A glycine, set in a helix between lysines and close to an arginine, was the most distinctive residue of the binding site: having no side chain, it left its backbone open to a binder. The target was an anticodon-binding domain-containing protein from Candidatus Uhrbacteria, or possibly one domain of it.

Target sequence: MGVLIEHYAGAFPFWLAPAQVRIATVSEAFIPFATTILDQLTDAGIRAELDDSNEKVGKKIRDAATMKVPWTIVIGQKEVDGGDFKVNVFGQTEDVMIAASELVAKAVEASKFPIV

Starting minibinder, 94 residues: MKAIMDVIEAGLKSGDYKGTAILAKGLAKDEIAKLRAEYKKDPSADTRRKIIILEIVYDNADEVIDIANEPDGGSPMNLHVARFLLSWSLYNLQ

A model of the two together, with the target as the first chain:
């Protein structure tokens, strides 16, 4: 009951979040591809994390939501085949589709300070 | 695959995620069985890829049902997760 106050408080804007992007794999088969995405994001200065545990996808999404991570991406067969990423955005009911070629650029754009 | 996609699209619009998942799970199970029989007779990469996608859809639907049966299955967080699993399944089927 006391936990409810903290449950909904402390959502960070993307540029301030301790972890900005969390990547979740459907199964261990997708870990190599997910790692390449992780590396691309971290090489660009994005604070990204990989959830490669053997947990169910829904649990991984709930974990990311509990941690209030701004963007959560699931990696399965469609994504390995070059499909767009369906990005779960914390606090929003609609997902965002981002092309694989645009993911890093969009994350970098989101990471910029609001200026002036 | 079309029948599953139609069920999920309708369910995402209606907001009945549990009922949608029950239907999608059953349809996926039946299609997987059919494709596995086809694969045994005539192995192909295309058939194997379809089975992999449908197994993901089956597992996501099963998880939506499990979430709905939790004591707080109707919480905003759990409803959001159920919606995402179904929406992502629909994307995989396309």
């Amino acid at each position: 009951m006391g936990v409810l106050i903290e449950h909904y408080a402390g959502a960070f804007p993307f540029w301030l979040a301790p972890a900005q992007v969390r990547i979740a794999t459907v199964s261990e088969a997708f870990i190599p591809f997910a790692t390449t995405i992780l590396d691309q994001l971290t090489d660009a200065g994005i604070r990204a994390e990989l959830d490669d545990s053997n947990e169910k996808v829904g649990k991984k999404i709930r974990d990311a939501a509990t941690m209030k991570v701004p963007w959560t991406i699931v990696i399965g067969q469609k994504e390995v085949d070059g499909g767009d990423f369906k990005v779960n955005v914390f606090g929003q009911t609609e997902d965002v589709m981002i092309a694989a070629s645009e993911l890093v650029a969009k994350a970098v754009e989101a990471s910029k300070f609001p200026i002036v | 695959m079309k029948a599953i996609m139609d069920v999920i699209e309708a369910g995402l619009k209606s907001g009945d995620y549990k009922g949608t998942a029950i239907l999608a799970k059953g349809l996926a199970k039946d299609e997987i069985a059919k494709l596995r029989a086809e694969y045994k007779k005539d192995p192909s990469a295309d058939t194997r890829r379809k089975i992999i996608i449908l197994e993901i859809v089956y597992d996501n639907a099963d998880e939506v049902i499990d979430i709905a049966n939790e004591p707080d299955g109707g919480s905003p967080m759990n409803l959001h997760v159920a919606r995402f699993l179904l929406s992502w399944s629909l994307y995989n089927l396309q």

All structures and effects on binding were computed, not measured, and reflect a prediction model's assessment of the interface. The binder engaged the target mainly through its third and fourth helices. Every substitution was made in the best binder so far, called the working design.

## Design 1: Glu63Asp

Glu63, in binder helix 3, lay against target Lys56 and Gly58 and hydrogen-bonded to the backbone of Gly58 and Lys59. Shortening it to aspartate was expected to help. Asp63 kept the Gly58 bond, and both it and binder Asp62 formed salt bridges with target Lys56, which may explain the gain. The substitution was carried forward.

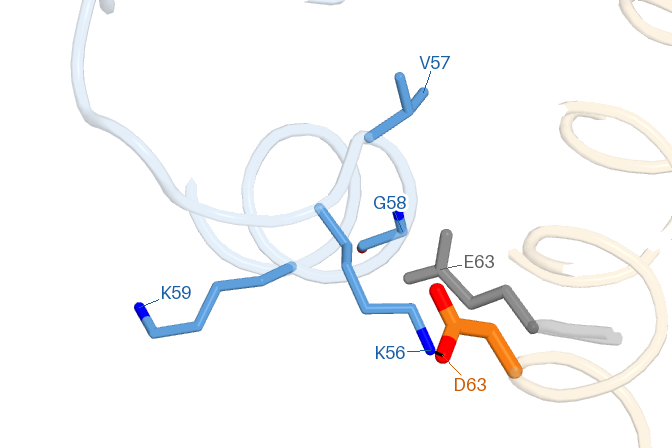
Glu63Asp, with the old side chain in gray, the new one in orange, and target Lys56, Val57, Gly58 and Lys59 in blue. Each close-up shows one of several predicted models, with close polar atoms joined by dashes; the text follows the consensus of the predictions, so the two can differ.

## Design 2: Arg83Tyr and Ser87Gly

In binder helix 4, Arg83 formed a salt bridge with target Asp95 and bonded to the Thr93 backbone, while binder Ser87 hydrogen-bonded to target Lys86 and Asp95. Replacing both was expected to hurt severely. The binder could not be placed reliably. Lost polar bonds or glycine's tendency to loosen helices could have contributed.

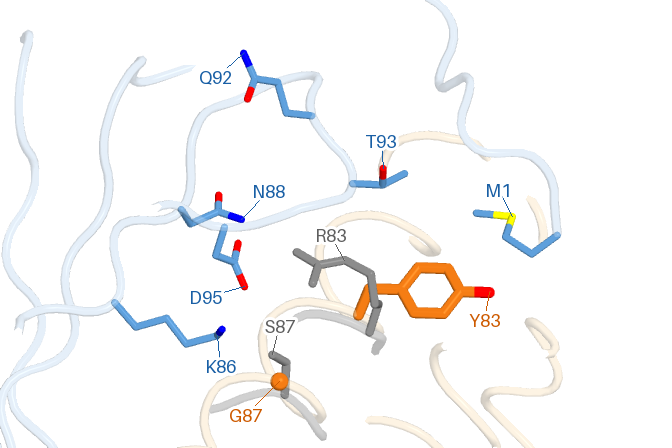
Arg83Tyr and Ser87Gly with target Lys86, Thr93 and Asp95.

## Design 3: Arg83His

Binder Arg83, the partner of target Thr93 and Asp95, was next changed alone. Histidine was expected to hurt. It retained the Thr93 contacts but not the salt bridge, suggesting that a shorter, mostly neutral side chain served Asp95 poorly.

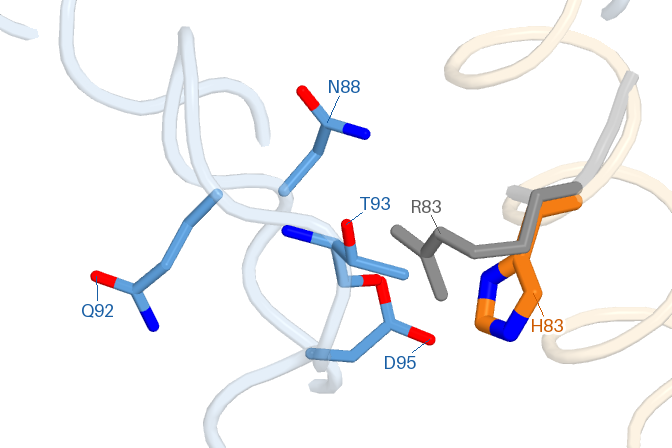
Arg83His beside target Asn88, Thr93 and Asp95.

## Design 4: Arg83Glu

Glutamate reversed the charge that binder Arg83 presented to target Thr93 and Asp95, a change expected to hurt. The Thr93 contacts disappeared, and the new carboxylate sat near Asp95, probably turning attraction into repulsion.

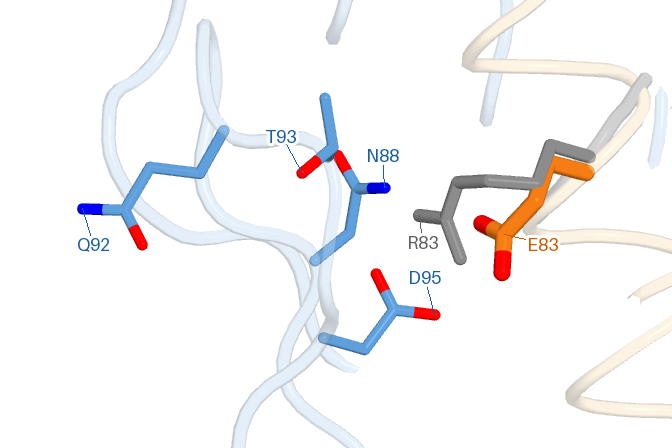
Arg83Glu beside target Asn88, Thr93 and Asp95.

## Design 5: Phe84Trp and Tyr91His

In helix 4, Phe84 nestled among target Ile61, Val74, Lys86, Asn88 and Asp95. Binder Tyr91 touched target Lys78, Lys86 and Met97 and bonded to the Asp84 backbone. The two substitutions together were expected to hurt. Trp84 shifted toward target Ala64 and Thr72, leaving Val74, Lys86 and Asp95, while the histidine traded Met97 and Asp84 for a bond to Glu79. Either rearrangement could have been responsible.

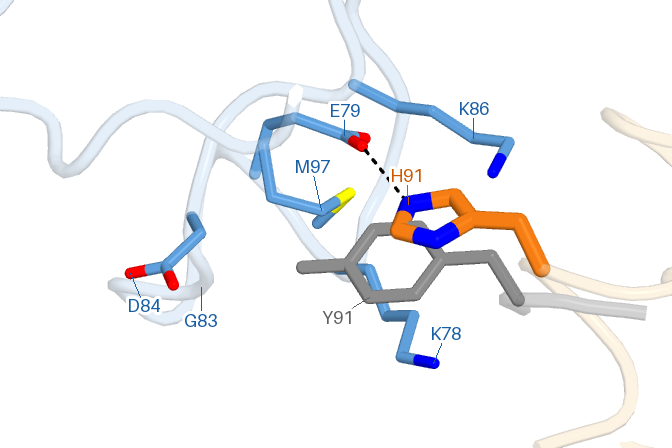
Tyr91His with target Lys78, Glu79, Asp84 and Met97.

## Design 6: Phe84Met

Flexible methionine replaced the binder ring lying between target Ile61 and the strand residues Val74, Lys86 and Asn88. This was expected to hurt greatly. Met84 touched target Ile61, Thr72 and Asn88 but lost Val74, Lys86 and Asp95, presumably because it lacked a broad, flat face.

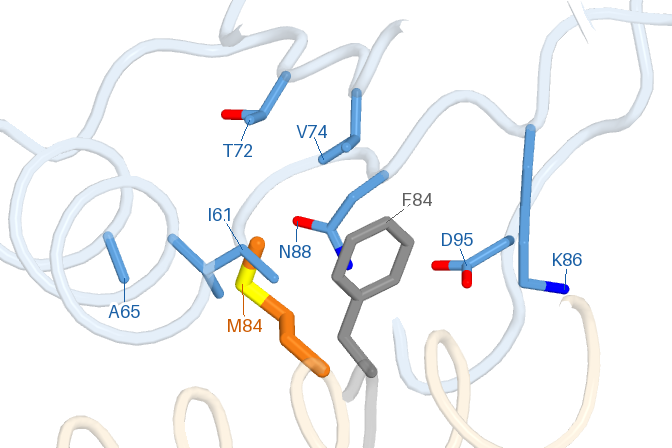
Phe84Met among target Ile61, Thr72, Val74 and Asn88.

## Design 7: Glu70Leu

Glu70, in a binder loop, formed a salt bridge with target Arg62. Leucine was expected to make little difference and was not adopted. It only grazed Arg62, so the original ion pair apparently contributed little.

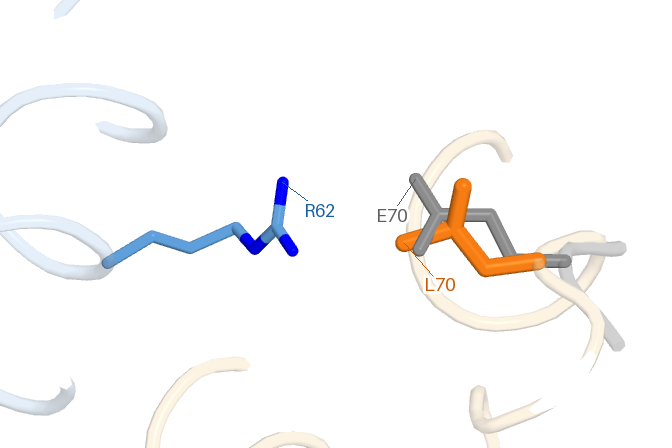
Glu70Leu near target Arg62.

## Design 8: Asn92Gln

Asn92, at the end of binder helix 4, scarcely reached target Lys78. Lengthening it to glutamine was expected to help. The extra methylene seemingly brought the amide within range: Gln92 rested on target Lys78 and hydrogen-bonded to Glu79 and the backbone of Gln77 and Lys78. Elsewhere, binder Arg49 gained a salt bridge with target Asp81, while binder Asp63 lost its bridge to target Lys56. This became the working design.

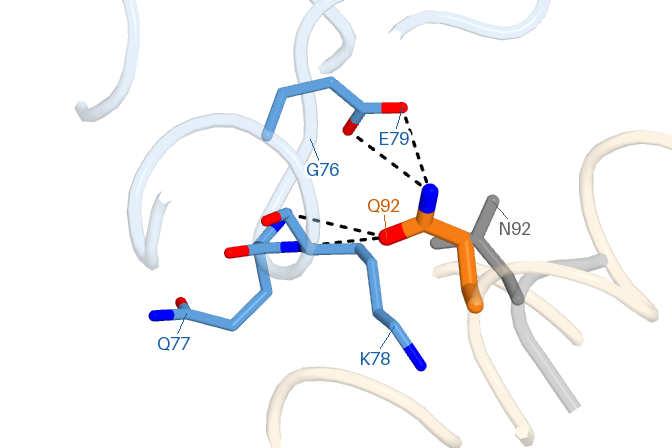
Asn92Gln with target Gln77, Lys78 and Glu79.

## Design 9: Arg49Gln and Asp63Glu

In helix 3, Arg49 paired with target Asp81, and binder Asp63 contacted target Lys56 and the Gly58 backbone. The double substitution was expected to hurt. Gln49 touched target Gln77 and made only a hydrogen bond to Asp81. Binder Glu63 recovered its starting contacts, while neighboring Asp62 lost its bridge to target Lys56. Weaker charge pairing at either site was a plausible cause.

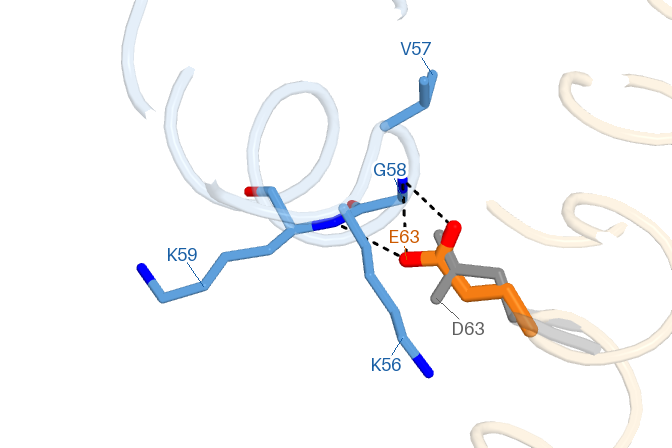
Asp63Glu beside target Lys56, Gly58 and Lys59.

## Design 10: Leu85Tyr

Leu85, in binder helix 4, lay against target Val57, Gly58 and Ile61. Tyrosine here was expected to hurt considerably. It bonded to the Gly58 backbone but left Val57, and helix 3 lost contacts with target Phe30 and Gln77. The larger ring may have nudged the binder out of position.

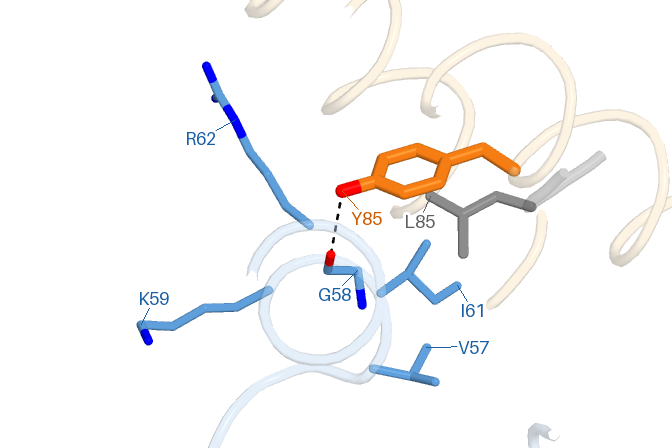
Leu85Tyr against target Val57, Gly58 and Ile61.

## Design 11: Val81Tyr

One turn earlier, binder Val81 fitted against target Gly58, Ile61 and Arg62. Enlarging it to tyrosine was expected to hurt badly. The ring kept Ile61 and Arg62 but exchanged Gly58 for Ala65, suggesting that the space over the glycine was too tight for it.

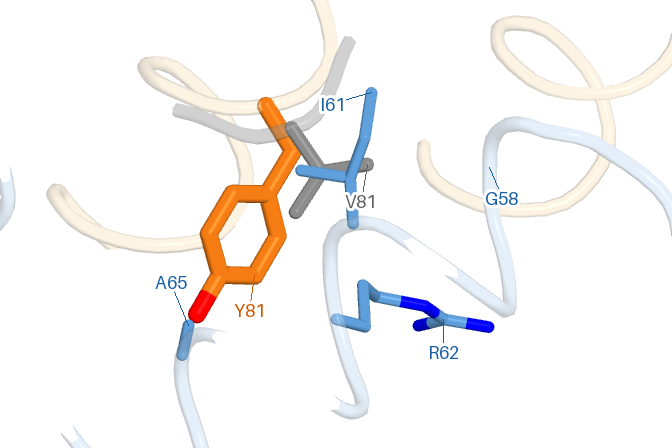
Val81Tyr against target Gly58, Ile61, Arg62 and Ala65.

## Design 12: Phe84Leu

Leucine took the place of binder Phe84 amid target Ile61, Val74, Lys86, Asn88 and Asp95, and was expected to hurt. It reached only Ile61 and Asn88, probably underfilling the pocket. Nearby, binder Arg83 lost its salt bridge with target Asp95.

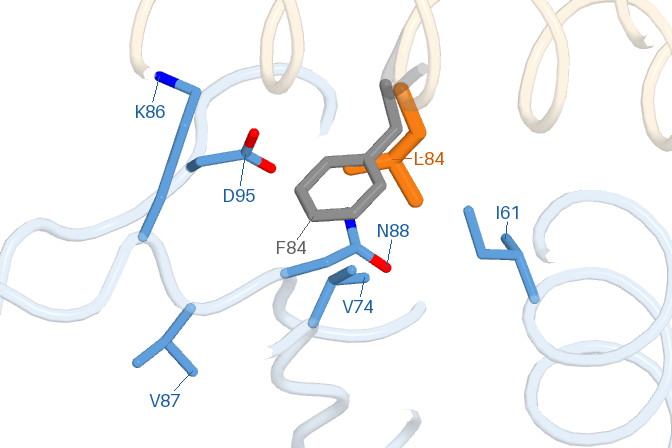
Phe84Leu among target Ile61, Val74, Lys86 and Asn88.

## Design 13: Gln92Lys

Binder Gln92 hydrogen-bonded to target Glu79 and the backbone of Gln77 and Lys78. A lysine was expected to hurt sharply. Despite a charge complementary to Glu79, it merely brushed this segment. Unlike an amide, its tip cannot accept hydrogen bonds, which likely mattered here.

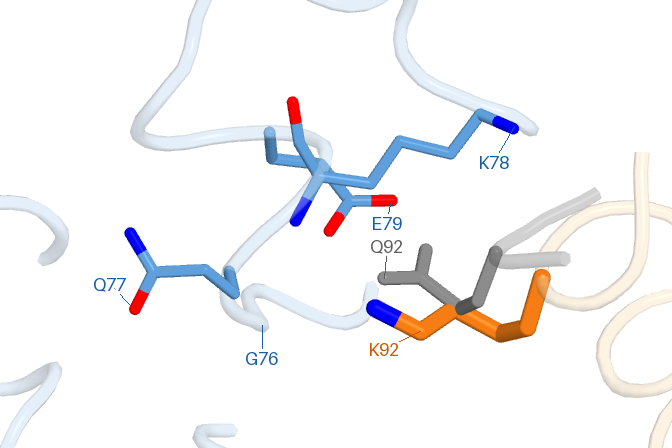
Gln92Lys with target Gln77, Lys78 and Glu79.

## Design 14: Asp66Glu and Gln92Glu

Asp66, in binder helix 3, paired with target Lys56, while binder Gln92 bonded to the target's Gln77–Glu79 segment. Glutamate at both positions was expected to hurt. Glu66 found no lasting partner, and Glu92 stayed against target Lys78 but lost its hydrogen bonds and faced Glu79. Repulsion was plausible, although the two effects were not separated.

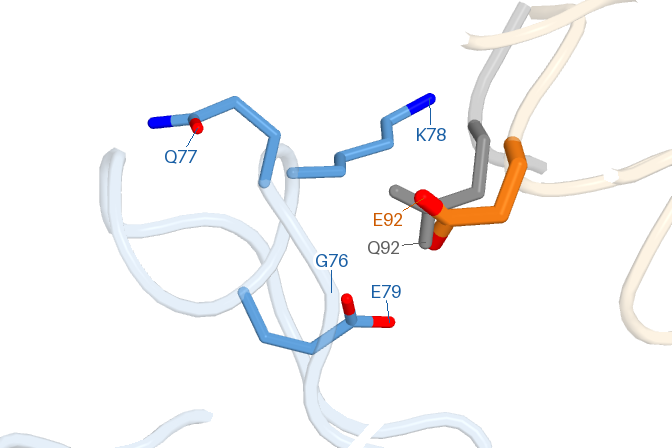
Gln92Glu with target Lys78 and Glu79.

## Design 15: Trp88Tyr

Trp88, in binder helix 4, covered target Val26, Val74, Gly76, Glu79 and Lys86, bonding to Glu79 and the Val74 backbone. With tyrosine, binding was expected to stay about the same, and the working design was retained. The smaller ring kept Val74, Glu79 and Lys86 and bonded to the Gly76 backbone, apparently an even exchange.

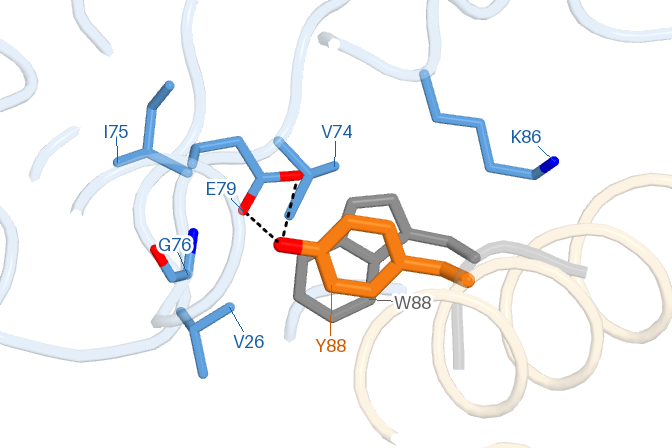
Trp88Tyr with target Val74, Gly76, Glu79 and Lys86.

## Design 16: Phe84Tyr

This substitution added a hydroxyl to the binder ring in the pocket around target Ile61 and Val74. It was expected neither to help nor to hurt, and was not kept. Tyr84 preserved most of the packing and bonded to the backbone of target Thr72 and Lys86, implying that the ring mattered more than added polar bonds.

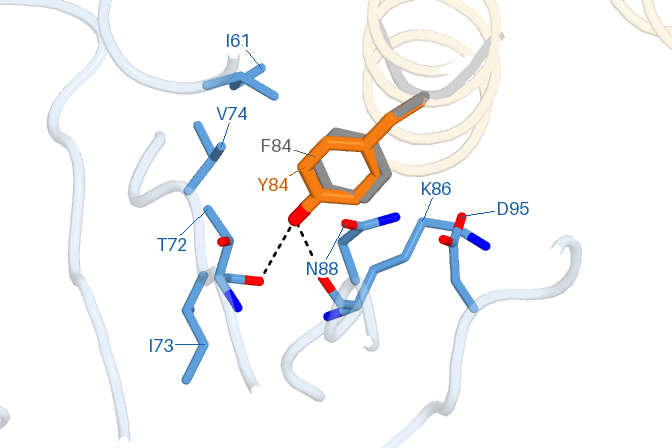
Phe84Tyr among target Ile61, Thr72, Val74 and Lys86.

## Design 17: Phe84Tyr and Trp88Tyr

Binder Phe84 and Trp88, which shared target Val74 and Lys86, were replaced together. No appreciable change was expected, so the working design stood. Both tyrosines touched Val74 but not Lys86, and Tyr88 bonded to target Glu79 and the Gly76 backbone. The remaining packing seemed sufficient.

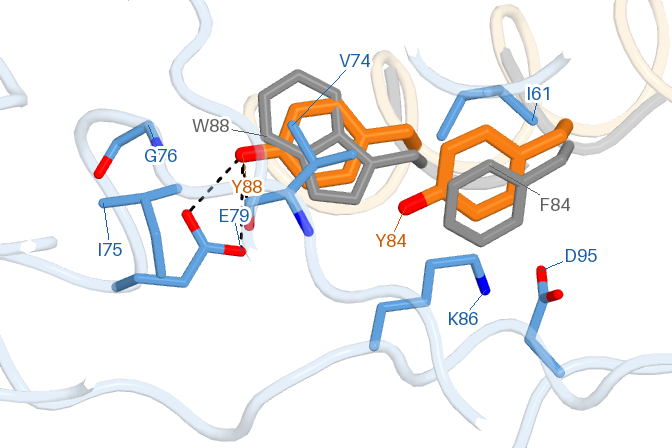
Phe84Tyr and Trp88Tyr with target Ile61, Val74, Gly76 and Glu79.

## Design 18: Arg83Leu

Leucine put a nonpolar side chain where binder Arg83 bonded to target Thr93 and Asp95. It was expected to hurt markedly. Leu83 made no stable contact, and helix 3 lost interactions with target Val26, Gln77 and Asp81. Losing both polar bonds may have unsettled the wider interface.

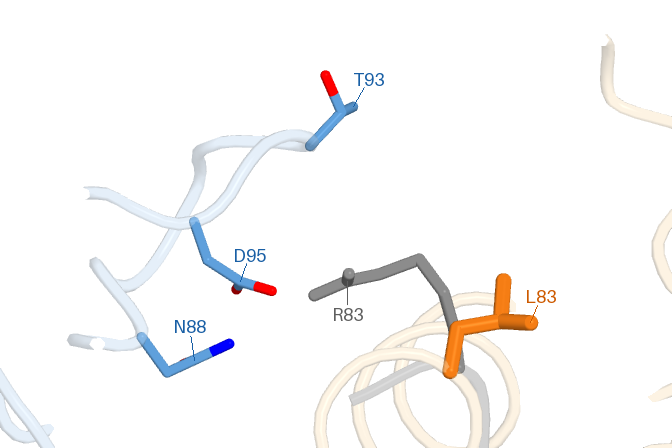
Arg83Leu beside target Asn88, Thr93 and Asp95.

## Design 19: Asp63Gln and Trp88Ile

Binder Asp63 met target Lys56 and the Gly58 backbone, while binder Trp88 spanned the patch around target Val74 and Glu79. Changing both was expected to help, and both substitutions were kept. Gln63 preserved the aspartate's contacts, whereas Ile88 touched only target Val74. Binder Met77 and Ser87 gained contacts with target Thr66 and Asp95, respectively, but salt bridges to Lys56 were lost. These contacts did not readily explain the gain, and neither substitution could be credited alone.

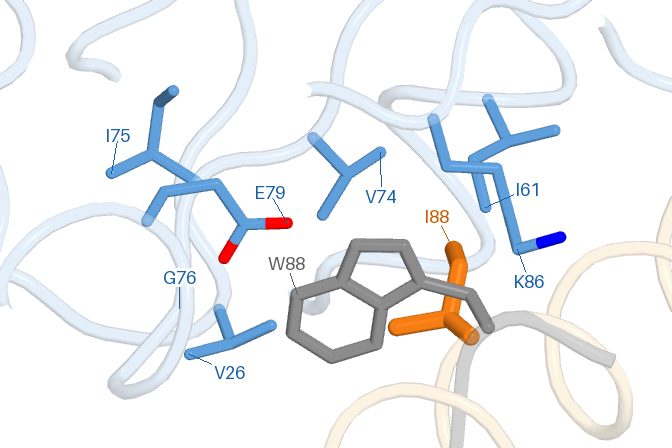
Trp88Ile with target Val26, Val74, Glu79 and Lys86.

## The final design and the target's preferences

Design 19 was the best overall. It differed from the start by Glu63Gln, Trp88Ile and Asn92Gln, and was predicted to bind far better, with a confidently modelled interface.

Final sequence: MKAIMDVIEAGLKSGDYKGTAILAKGLAKDEIAKLRAEYKKDPSADTRRKIIILEIVYDNADQVIDIANEPDGGSPMNLHVARFLLSISLYQLQ

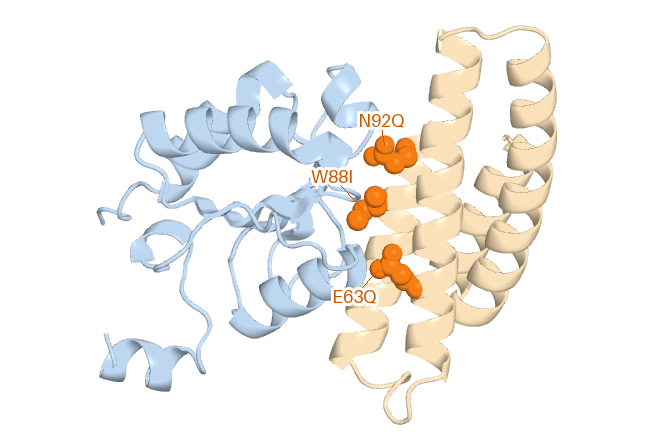
The final complex, with the target in pale blue, the binder in pale orange, and side chains that differ from the start as orange spheres.

The predictions favored an interface carried by binder helix 4. Position 83 was best served by arginine, reaching target Asp95 and the Thr93 backbone. Position 84 preferred phenylalanine or tyrosine in the pocket by target Ile61 and Val74, and position 92 preferred glutamine, a neutral amide long enough to bond to target Gln77–Glu79. Compact aliphatic residues at binder positions 81 and 85 suited the helix around target Gly58.

Other binder positions were more permissive. Position 70 did not need its charge, and position 88 accepted tyrosine or, alongside Gln63, isoleucine. Every working design kept a hydrogen bond from position 63 to the target's Gly58 backbone. The predictions argued against bulky rings at 81 and 85, nonaromatic residues at 84, loss of the positive charge at 83, and lysine, or possibly any charge, at 92.